User: The target is competence protein ComFB from Bacillota.

Target sequence: MGLLNENITKEEQNEMILANTAEELVIMTVNEVISKIDMCSCDICKLNACAIALNKLEPHYVTTTRGKLLAKIITEKMNYHTEVLVEVTKALLAVKENPLH

Starting minibinder sequence: QKEKKKIKKIYNIFKDILNKFIKRDDKEFKAYLKYLEENSDDDDEEDRVIIKKIKDNLKENAHYNKDHDKKLKKAAKKIIKELKKKKKKKQ

The predicted pose of the binder on its target:
């Protein structure tokens, strides 16, 4: 049996995973938005913004690598990405006004 | 006027970021689709369902539309509204 998991995904060694797909999306979104606004981009500011945004977003837990891909295919993908963009931007602006460092 | 410019700037940022994420997902989906089509048994119903869902998603992403633009503009406007409320309450 040919396994493509090592070339497509690095999660084969953790086949039974517990992952909230919102976390990956929020982290990626914070990194993209923070680079486009004038604020501190240290890890503390990034993580504080992630926490603020994640606490306002519905979690989407999955337990398999296939489930992770299928969650991305959900037909409401555009609405959810837009919601994440809004919450992340609000979180980053809040951190900008009150940095914890 | 100045408010319209701020909303348009946020909208363009959101549009650029969303396009990057869609392109990244499409690349991942195309690679997985190729793997499934090359390695799936014809009788594997679960893989057939996944193949169909990936193909449908790729078609949907190619048909970016006015509804999506409207949602991004509404989101940008919502952020500007909330920034205005915060400035008023700080005074």
């Amino acid at each position: 049996m040919g396994l493509l998991n090592e070339n497509i995904t690095k999660e084969e060694q953790n086949e039974m995973i517990l992952a909230n797909t919102a976390e990956e999306l929020v982290i990626m979104t914070v990194n993209e938005v923070i680079s486009k606004i004038d604020m501190c981009s240290c890890d503390i500011c990034k993580l504080n913004a992630c926490a603020i945004a994640l606490n306002k977003l519905e979690p989407h837990y999955v337990t398999t690598t296939r489930g992770k891909l299928l969650a991305k295919i959900i037909t409401e993908k555009m609405n959810y990405h837009t919601e994440v963009l809004v919450e992340v931007t609000k979180a980053l602006l809040a951190v900008k006004e009150n940095p914890l460092h | 006027q100045k408010e319209k410019k701020k909303i348009k700037k946020i909208y363009n940022i959101f549009k650029d970021i969303l396009n990057k994420f869609i392109k990244r997902d499409d690349k991942e989906f195309k690679a997985y689709l190729k793997y499934l089509e090359e390695n799936s048994d014809d009788d594997d119903e679960e893989d057939r369902v996944i193949i169909k869902k990936i193909k449908d998603n790729l078609k949907e992403n190619a048909h970016y539309n006015k509804d999506h633009d409207k949602k991004l503009k509404k989101a940008a406007k919502k952020i500007i509204k909330e920034l205005k409320k915060k400035k008023k309450k700080k005074q």

All structures and binding outcomes here are computed predictions, not measurements.

Characterise the binding outcome of Glu28Asp in the binder.

Reply: Predicted binding is unchanged, so the starting design remains the incumbent. Glu28, in the binder's first helix, rests against target Leu69 and forms a salt bridge with target Lys72. The shorter aspartate gives up the packing but keeps the charge pair, which may be enough here.

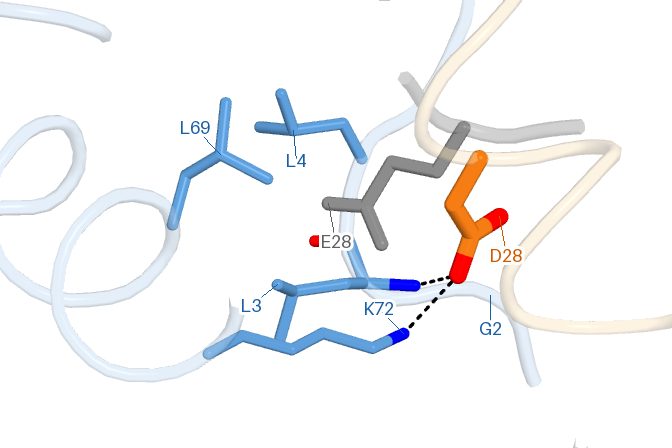
Glu28Asp near target Leu69 and Lys72, with the old side chain gray, the new one orange and target residues blue. In every panel, a dashed line is a polar contact in that particular model; the text follows the consensus of the predictions, so the two can differ.

User: Does combining Ile13Ala, Tyr32Phe and Lys90Gln improve binding, or is it a liability?

Reply: It's a severe predicted liability, and the candidate is dropped. In the incumbent, Ile13 lies against target Lys36, Tyr32 meets target Leu69, and Lys90 only grazes target Glu97. The candidate cannot be placed reliably on the target. Losing the isoleucine's bulk or the tyrosine's hydroxyl could matter, but their effects cannot be separated.

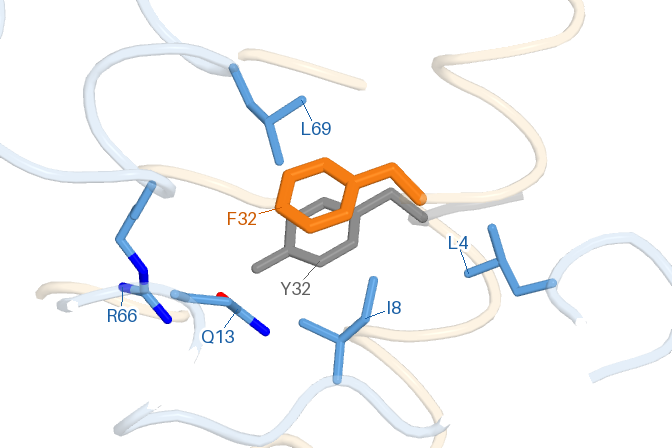
Tyr32Phe beside target Ile8, Gln13, Arg66 and Leu69.

User: How does Asp47Leu affect recognition of the target?

Reply: Predicted recognition looks essentially the same, and the incumbent stays. Asp47, in the second helix, forms a salt bridge with target Arg66, which the uncharged leucine hardly reaches. Elsewhere, binder Asp25 gains a hydrogen bond to target His81, while binder Phe29 leaves target Leu69. This salt bridge appears dispensable.

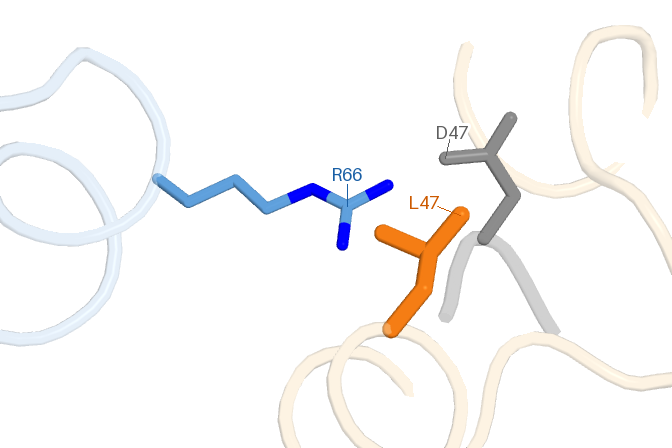
Asp47Leu next to target Arg66.

User: Do Arg24Leu, Ile79Met and Lys86Tyr weaken or strengthen the binder's grip?

Reply: They greatly weaken the predicted grip, and none is kept. The incumbent's Arg24 leans on target Met28, and its Ile79, in the third helix, sits against target Val86 and Thr89. Binder Lys86 has no stable partner. No dependable bound arrangement emerges for the candidate, so disrupted packing is only a possible explanation.

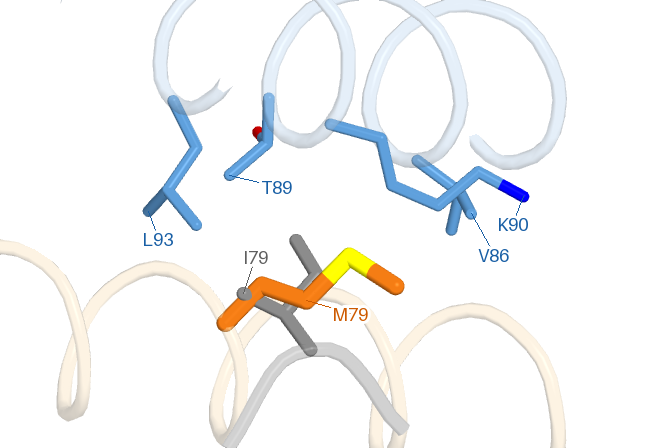
Ile79Met with target Val86, Thr89, Lys90 and Leu93.

User: Characterise the binding outcome of Glu60Pro with Lys86Glu.

Reply: Predicted binding is impaired, so the incumbent stands. Neither position holds a lasting target contact before or after, and binder Leu18 even gains packing on target Leu85, so the contacts don't explain the decline. Proline may disturb the second helix, or the charge reversal in the third may be unfavorable.

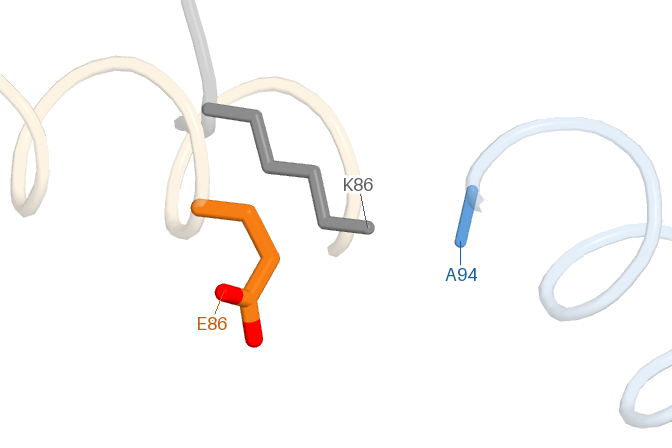
Lys86Glu in the vicinity of target Ala94.

User: Is Asn57Arg an improvement or a liability?

Reply: It improves predicted binding, and this candidate becomes the incumbent. Asn57, in the second helix, only brushes target Ile73 and Lys77. Arginine packs against both and hydrogen-bonds to the backbone of target Lys72, Ile73 and Glu76. Its length probably lets the guanidinium group reach carbonyl oxygens exposed where a target helix ends. Nearby, binder Lys53 now meets target Ile74, and binder Glu60 forms a salt bridge with target Lys77.

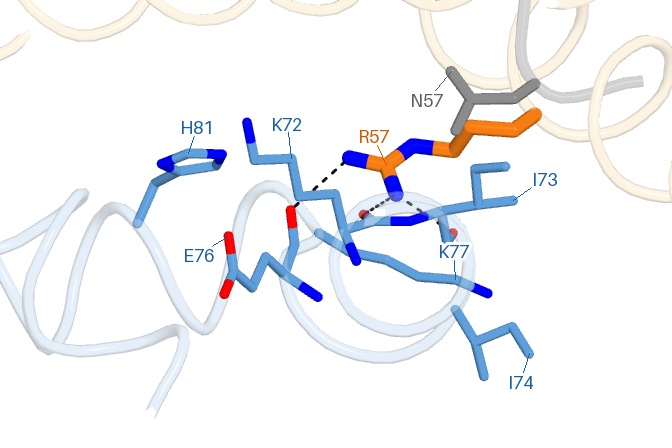
Asn57Arg among target Lys72, Ile73, Glu76 and Lys77.

User: What do Glu46Arg, Ile50Val and Leu83Ala do to recognition?

Reply: Modelled recognition is about the same, so they are not carried forward. Binder position 46 loses its salt bridge to target Arg66, Val50 keeps target Leu70 but not Arg66, and Ala83 falls short of target Leu93. Binder Tyr32 gains a hydrogen bond to target Arg66. Either that compensates, or the lost contacts contribute little.

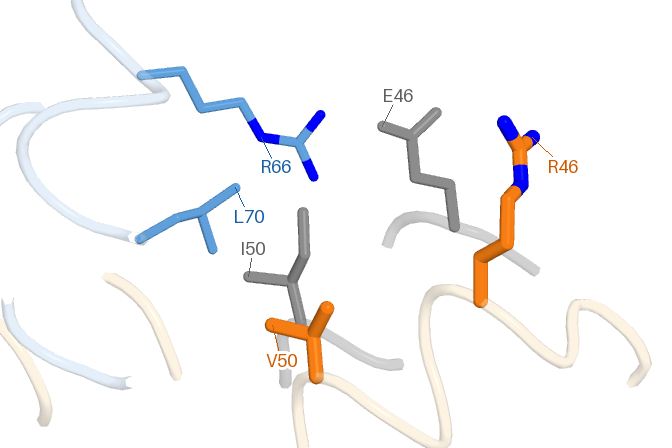
Ile50Val and Glu46Arg beside target Arg66 and Leu70.

User: Do Ile17Arg and Glu28Trp loosen or tighten the grip?

Reply: Neither, the predicted grip is essentially unchanged, and the incumbent holds. Arg17 trades the isoleucine's packing on target Val33 and Lys36 for a salt bridge with target Glu32. Trp28 makes the opposite trade, losing the bridge to target Lys72 while spreading onto target Leu3 and Ile73. Binder Phe21 also loses much of its packing, so gains and losses may cancel.

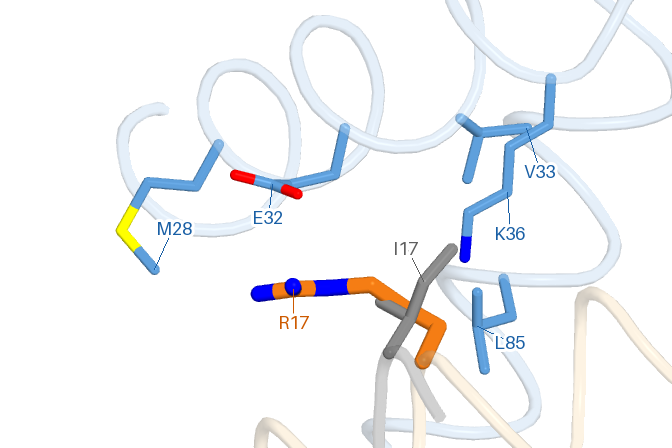
Ile17Arg with target Glu32, Val33, Lys36 and Leu85.

User: Characterise the binding outcome of Ile17Leu, Phe21Ile and Glu60Gln.

Reply: Computed binding is impaired, and the candidate is set aside. Leu17 exchanges target Val33 and Lys36 for Thr29, Ile21 exchanges target Thr29 and Glu32 for His81, and neutral Gln60 loses the salt bridge to target Lys77. Although binder Arg24 gains a bridge to target Glu24, binder Arg57 loses its hydrogen bonds to the target backbone. That loss may contribute, but no single substitution can be blamed.

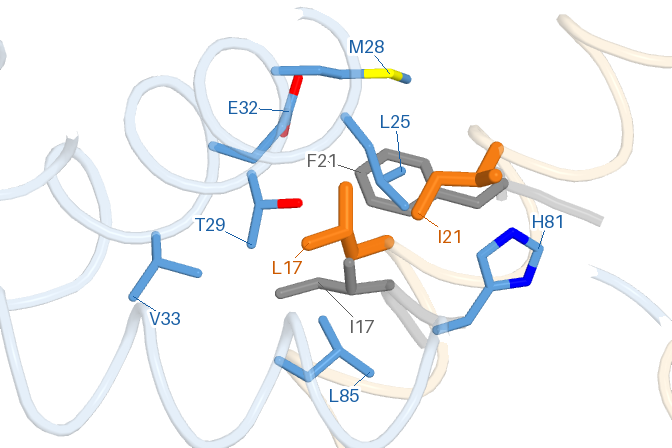
Phe21Ile and Ile17Leu facing target Leu25, Thr29, Glu32, His81 and Leu85.

User: Does Asp16Asn with Lys53Arg improve binding, or is it a liability?

Reply: Neither; the pair is predicted to be neutral and is not adopted. Asp16 only skims target Lys36, and asparagine has no regular partner. Arg53 lies against target Ile74 as lysine does, plausibly because both have long aliphatic stems. Binder Phe14 loses target Thr89 and binder Ile17 loses target Val33, without evident cost.

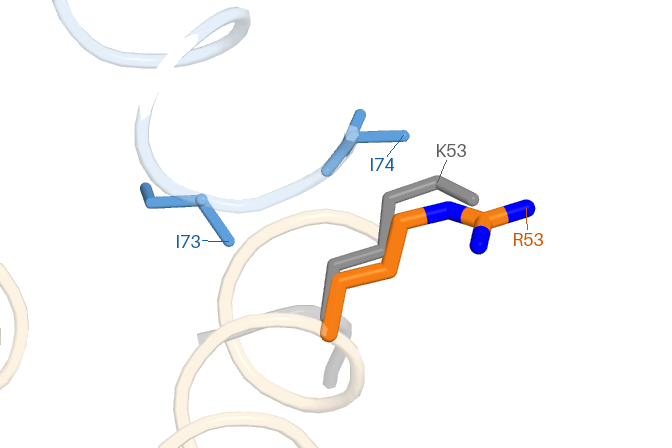
Lys53Arg alongside target Ile73 and Ile74.

User: Help me understand the effect of Phe29His on recognition.

Reply: Recognition looks essentially the same in the prediction, so Phe29 stays. Its ring, on the first helix, covers target Leu69, Lys72 and Ile73. The smaller, more polar histidine keeps Lys72 and Ile73, which seems sufficient. The bridge from binder Glu60 to target Lys77 also disappears, suggesting that it is not essential.

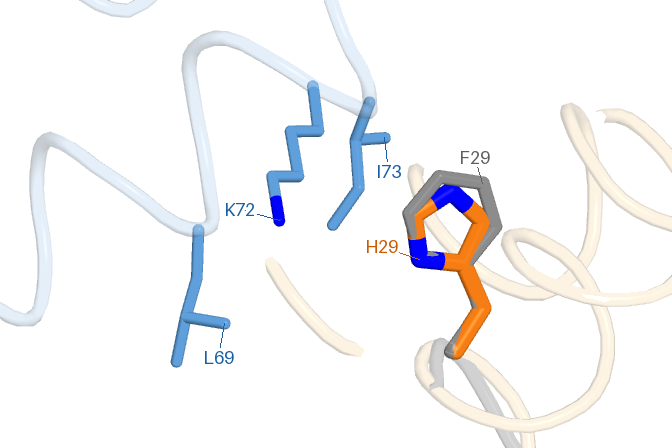
Phe29His near target Leu69, Lys72 and Ile73.

User: Do Leu18Asp, Glu28Ser and Ile79Phe weaken or strengthen the grip?

Reply: They weaken the modelled grip sharply and are discarded. Leu18 packs against target His81, whereas aspartate scarcely reaches it or target Met78. Ser28 loses the salt bridge to target Lys72. Phe79 extends beyond target Thr89 to Lys90 and Leu93, but binder Leu72 parts from target Thr82. A carboxylate in a largely nonpolar patch is a plausible cause, as is the bulky ring.

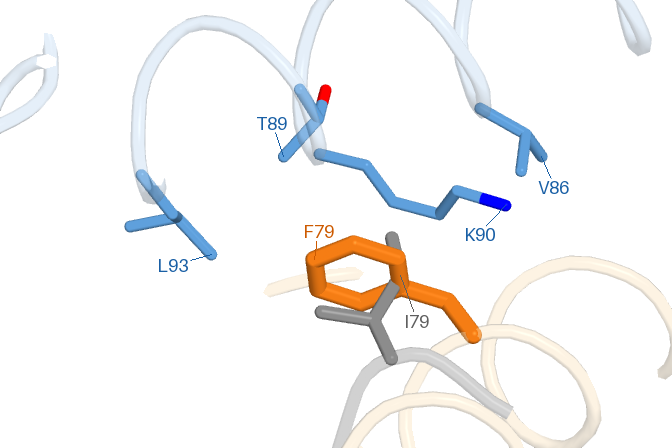
Ile79Phe beside target Val86, Thr89, Lys90 and Leu93.

User: Characterise the binding outcome of Lys20Gln.

Reply: Expected binding is unchanged, and the incumbent remains. Lys20, in the first helix, forms a salt bridge with target Glu32, while glutamine makes only glancing contact with target Glu32 and Lys36. The bridge may be worth little because it also puts the binder's positive charge near that of target Lys36.

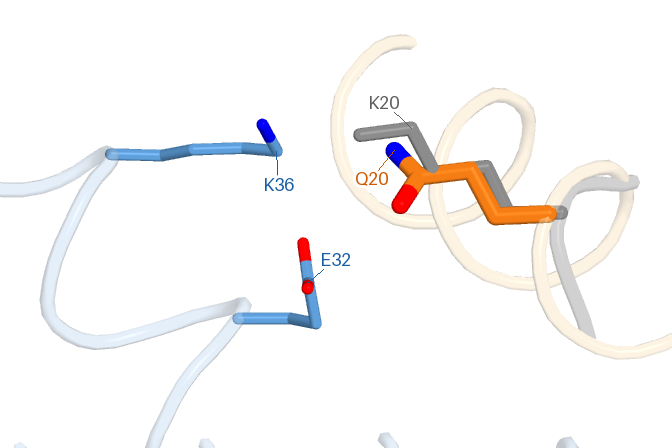
Lys20Gln with target Glu32 and Lys36.

User: Does Asn61Ile help binding or hurt it?

Reply: Neither; it's neutral in the prediction and is not kept. Neither side chain at this second-helix position engages the target consistently, so the added hydrophobic surface presumably has nothing to cover.

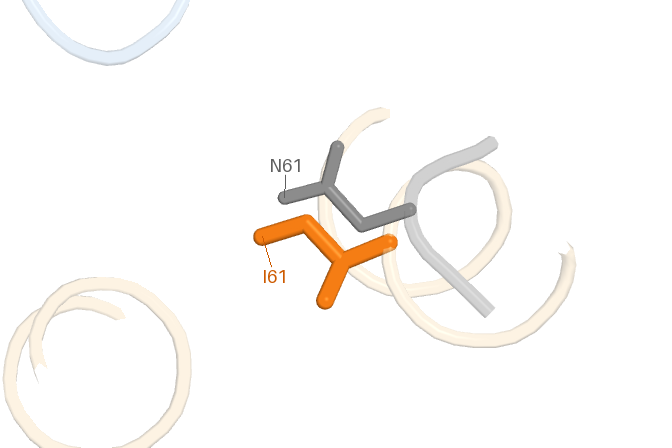
Asn61Ile, with no target residue near enough to be drawn.

User: How do Ile17Val and Tyr32Trp affect recognition?

Reply: Predicted recognition improves, and both join Arg57 in the incumbent. Tyr32 packs only on target Leu69, whereas the larger tryptophan also reaches target Ile8, Gln13 and Thr65. Val17 keeps target Glu32, Lys36 and Leu85 but releases Val33, which binder Ile13 picks up. Binder Glu46 loses its bridge to target Arg66. The indole's broader coverage is an appealing explanation, though neither substitution is tested alone.

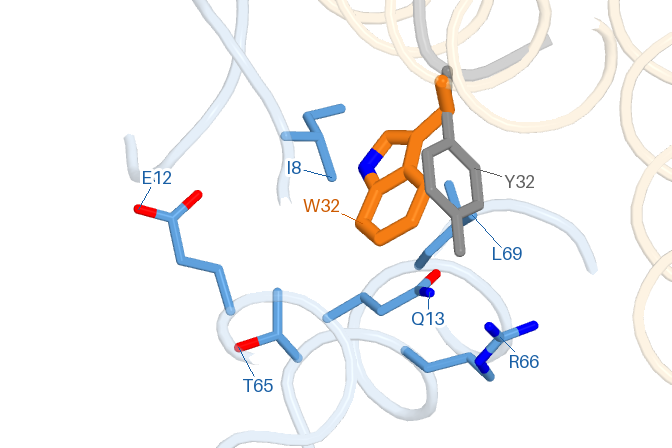
Tyr32Trp among target Ile8, Gln13, Thr65 and Leu69.

User: Is the grip weaker or stronger with Lys20Tyr, Arg24Asn and Ile79Ala?

Reply: It is predicted to be far weaker, so the incumbent is retained. The substitutions remove the charges that pair binder Lys20 with target Glu32 and binder Arg24 with target Glu24. They also trim away the isoleucine that lies against target Val86, Thr89 and Lys90. The candidate's placement is too uncertain to describe new contacts. Since Lys20Gln is tolerated, losing the Glu32 bridge alone is an unlikely cause.

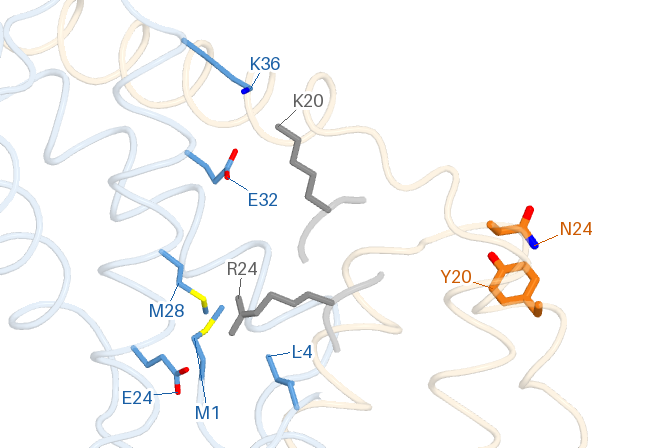
Lys20Tyr and Arg24Asn, laid onto the incumbent's pose, near target Glu24, Met28, Glu32 and Lys36.

User: Characterise the binding outcome of Phe14His, Leu18Met and Phe21Leu.

Reply: Predicted binding is improved, making this candidate the incumbent. Along the first helix, His14 keeps target Leu85, releases Val86 and replaces packing on Thr89 with a hydrogen bond. Flexible Met18 leaves target Met78, keeps His81 and adds Thr82 and Leu85. Leu21 keeps target Leu25 and exchanges Met28, Thr29 and Glu32 for His81. Together they may fit the target helix bearing His81 and Leu85 better, but the credit belongs to the set.

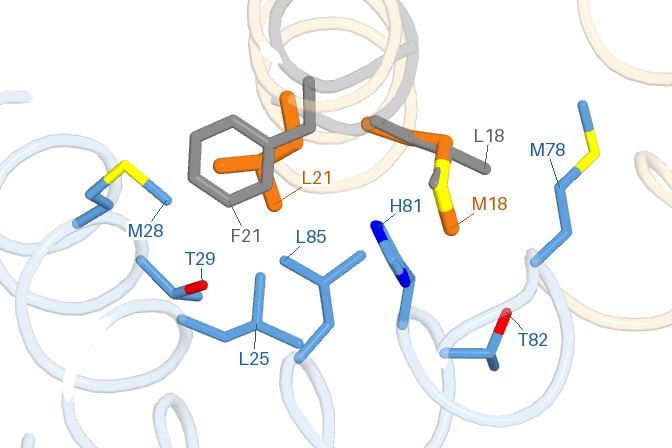
Phe21Leu and Leu18Met facing target Leu25, Met78, His81, Thr82 and Leu85.

User: Which design is best overall, and what does this target want from a binder?

Reply: The best carries Phe14His, Ile17Val, Leu18Met, Phe21Leu, Tyr32Trp and Asn57Arg. It is predicted to bind far better than the starting design, with a confidently modelled interface.

Its sequence: QKEKKKIKKIYNIHKDVMNKLIKRDDKEFKAWLKYLEENSDDDDEEDRVIIKKIKDRLKENAHYNKDHDKKLKKAAKKIIKELKKKKKKKQ

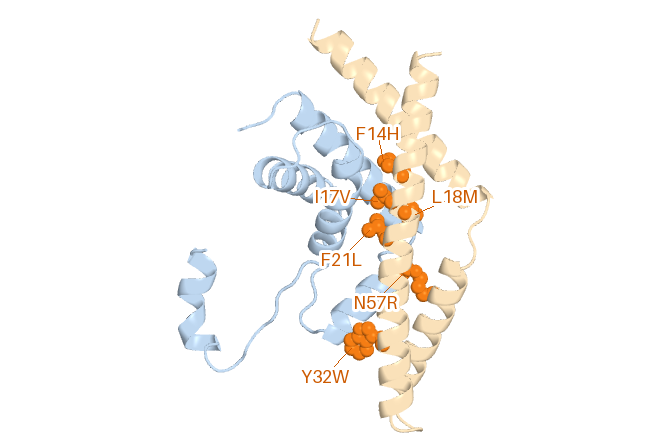
The whole final complex, with the target pale blue, the binder pale orange and side chains that differ from the start as orange spheres.

The predictions favor a mostly nonpolar face on the binder's first helix. Ile13 and Val17 cover target Val33 and Lys36, while Met18 and Leu21 between them cover target Leu25, His81, Thr82 and Leu85. His14 supplies a ring that can also hydrogen-bond to target Thr89. Further along, aromatic side chains at binder positions 29 and 32 suit the surface around target Thr65, Leu69 and Ile73.

On the second helix, they favor a long hydrogen-bond donor at position 57 that reaches the target backbone from Lys72 to Glu76. Arginine there is the only gain traced to a single substitution. On the third helix, they favor keeping Ile79 against target Val86, Thr89 and Lys90. Every candidate that replaces it fares far worse, although each carries other substitutions too.

Individual salt bridges from binder positions 20 and 47 appear optional. The changes to avoid, with the caution that all come from combined substitutions, are shrinking Ile13, placing a charge at position 18, putting proline in the second helix, and replacing Arg24 or Ile79.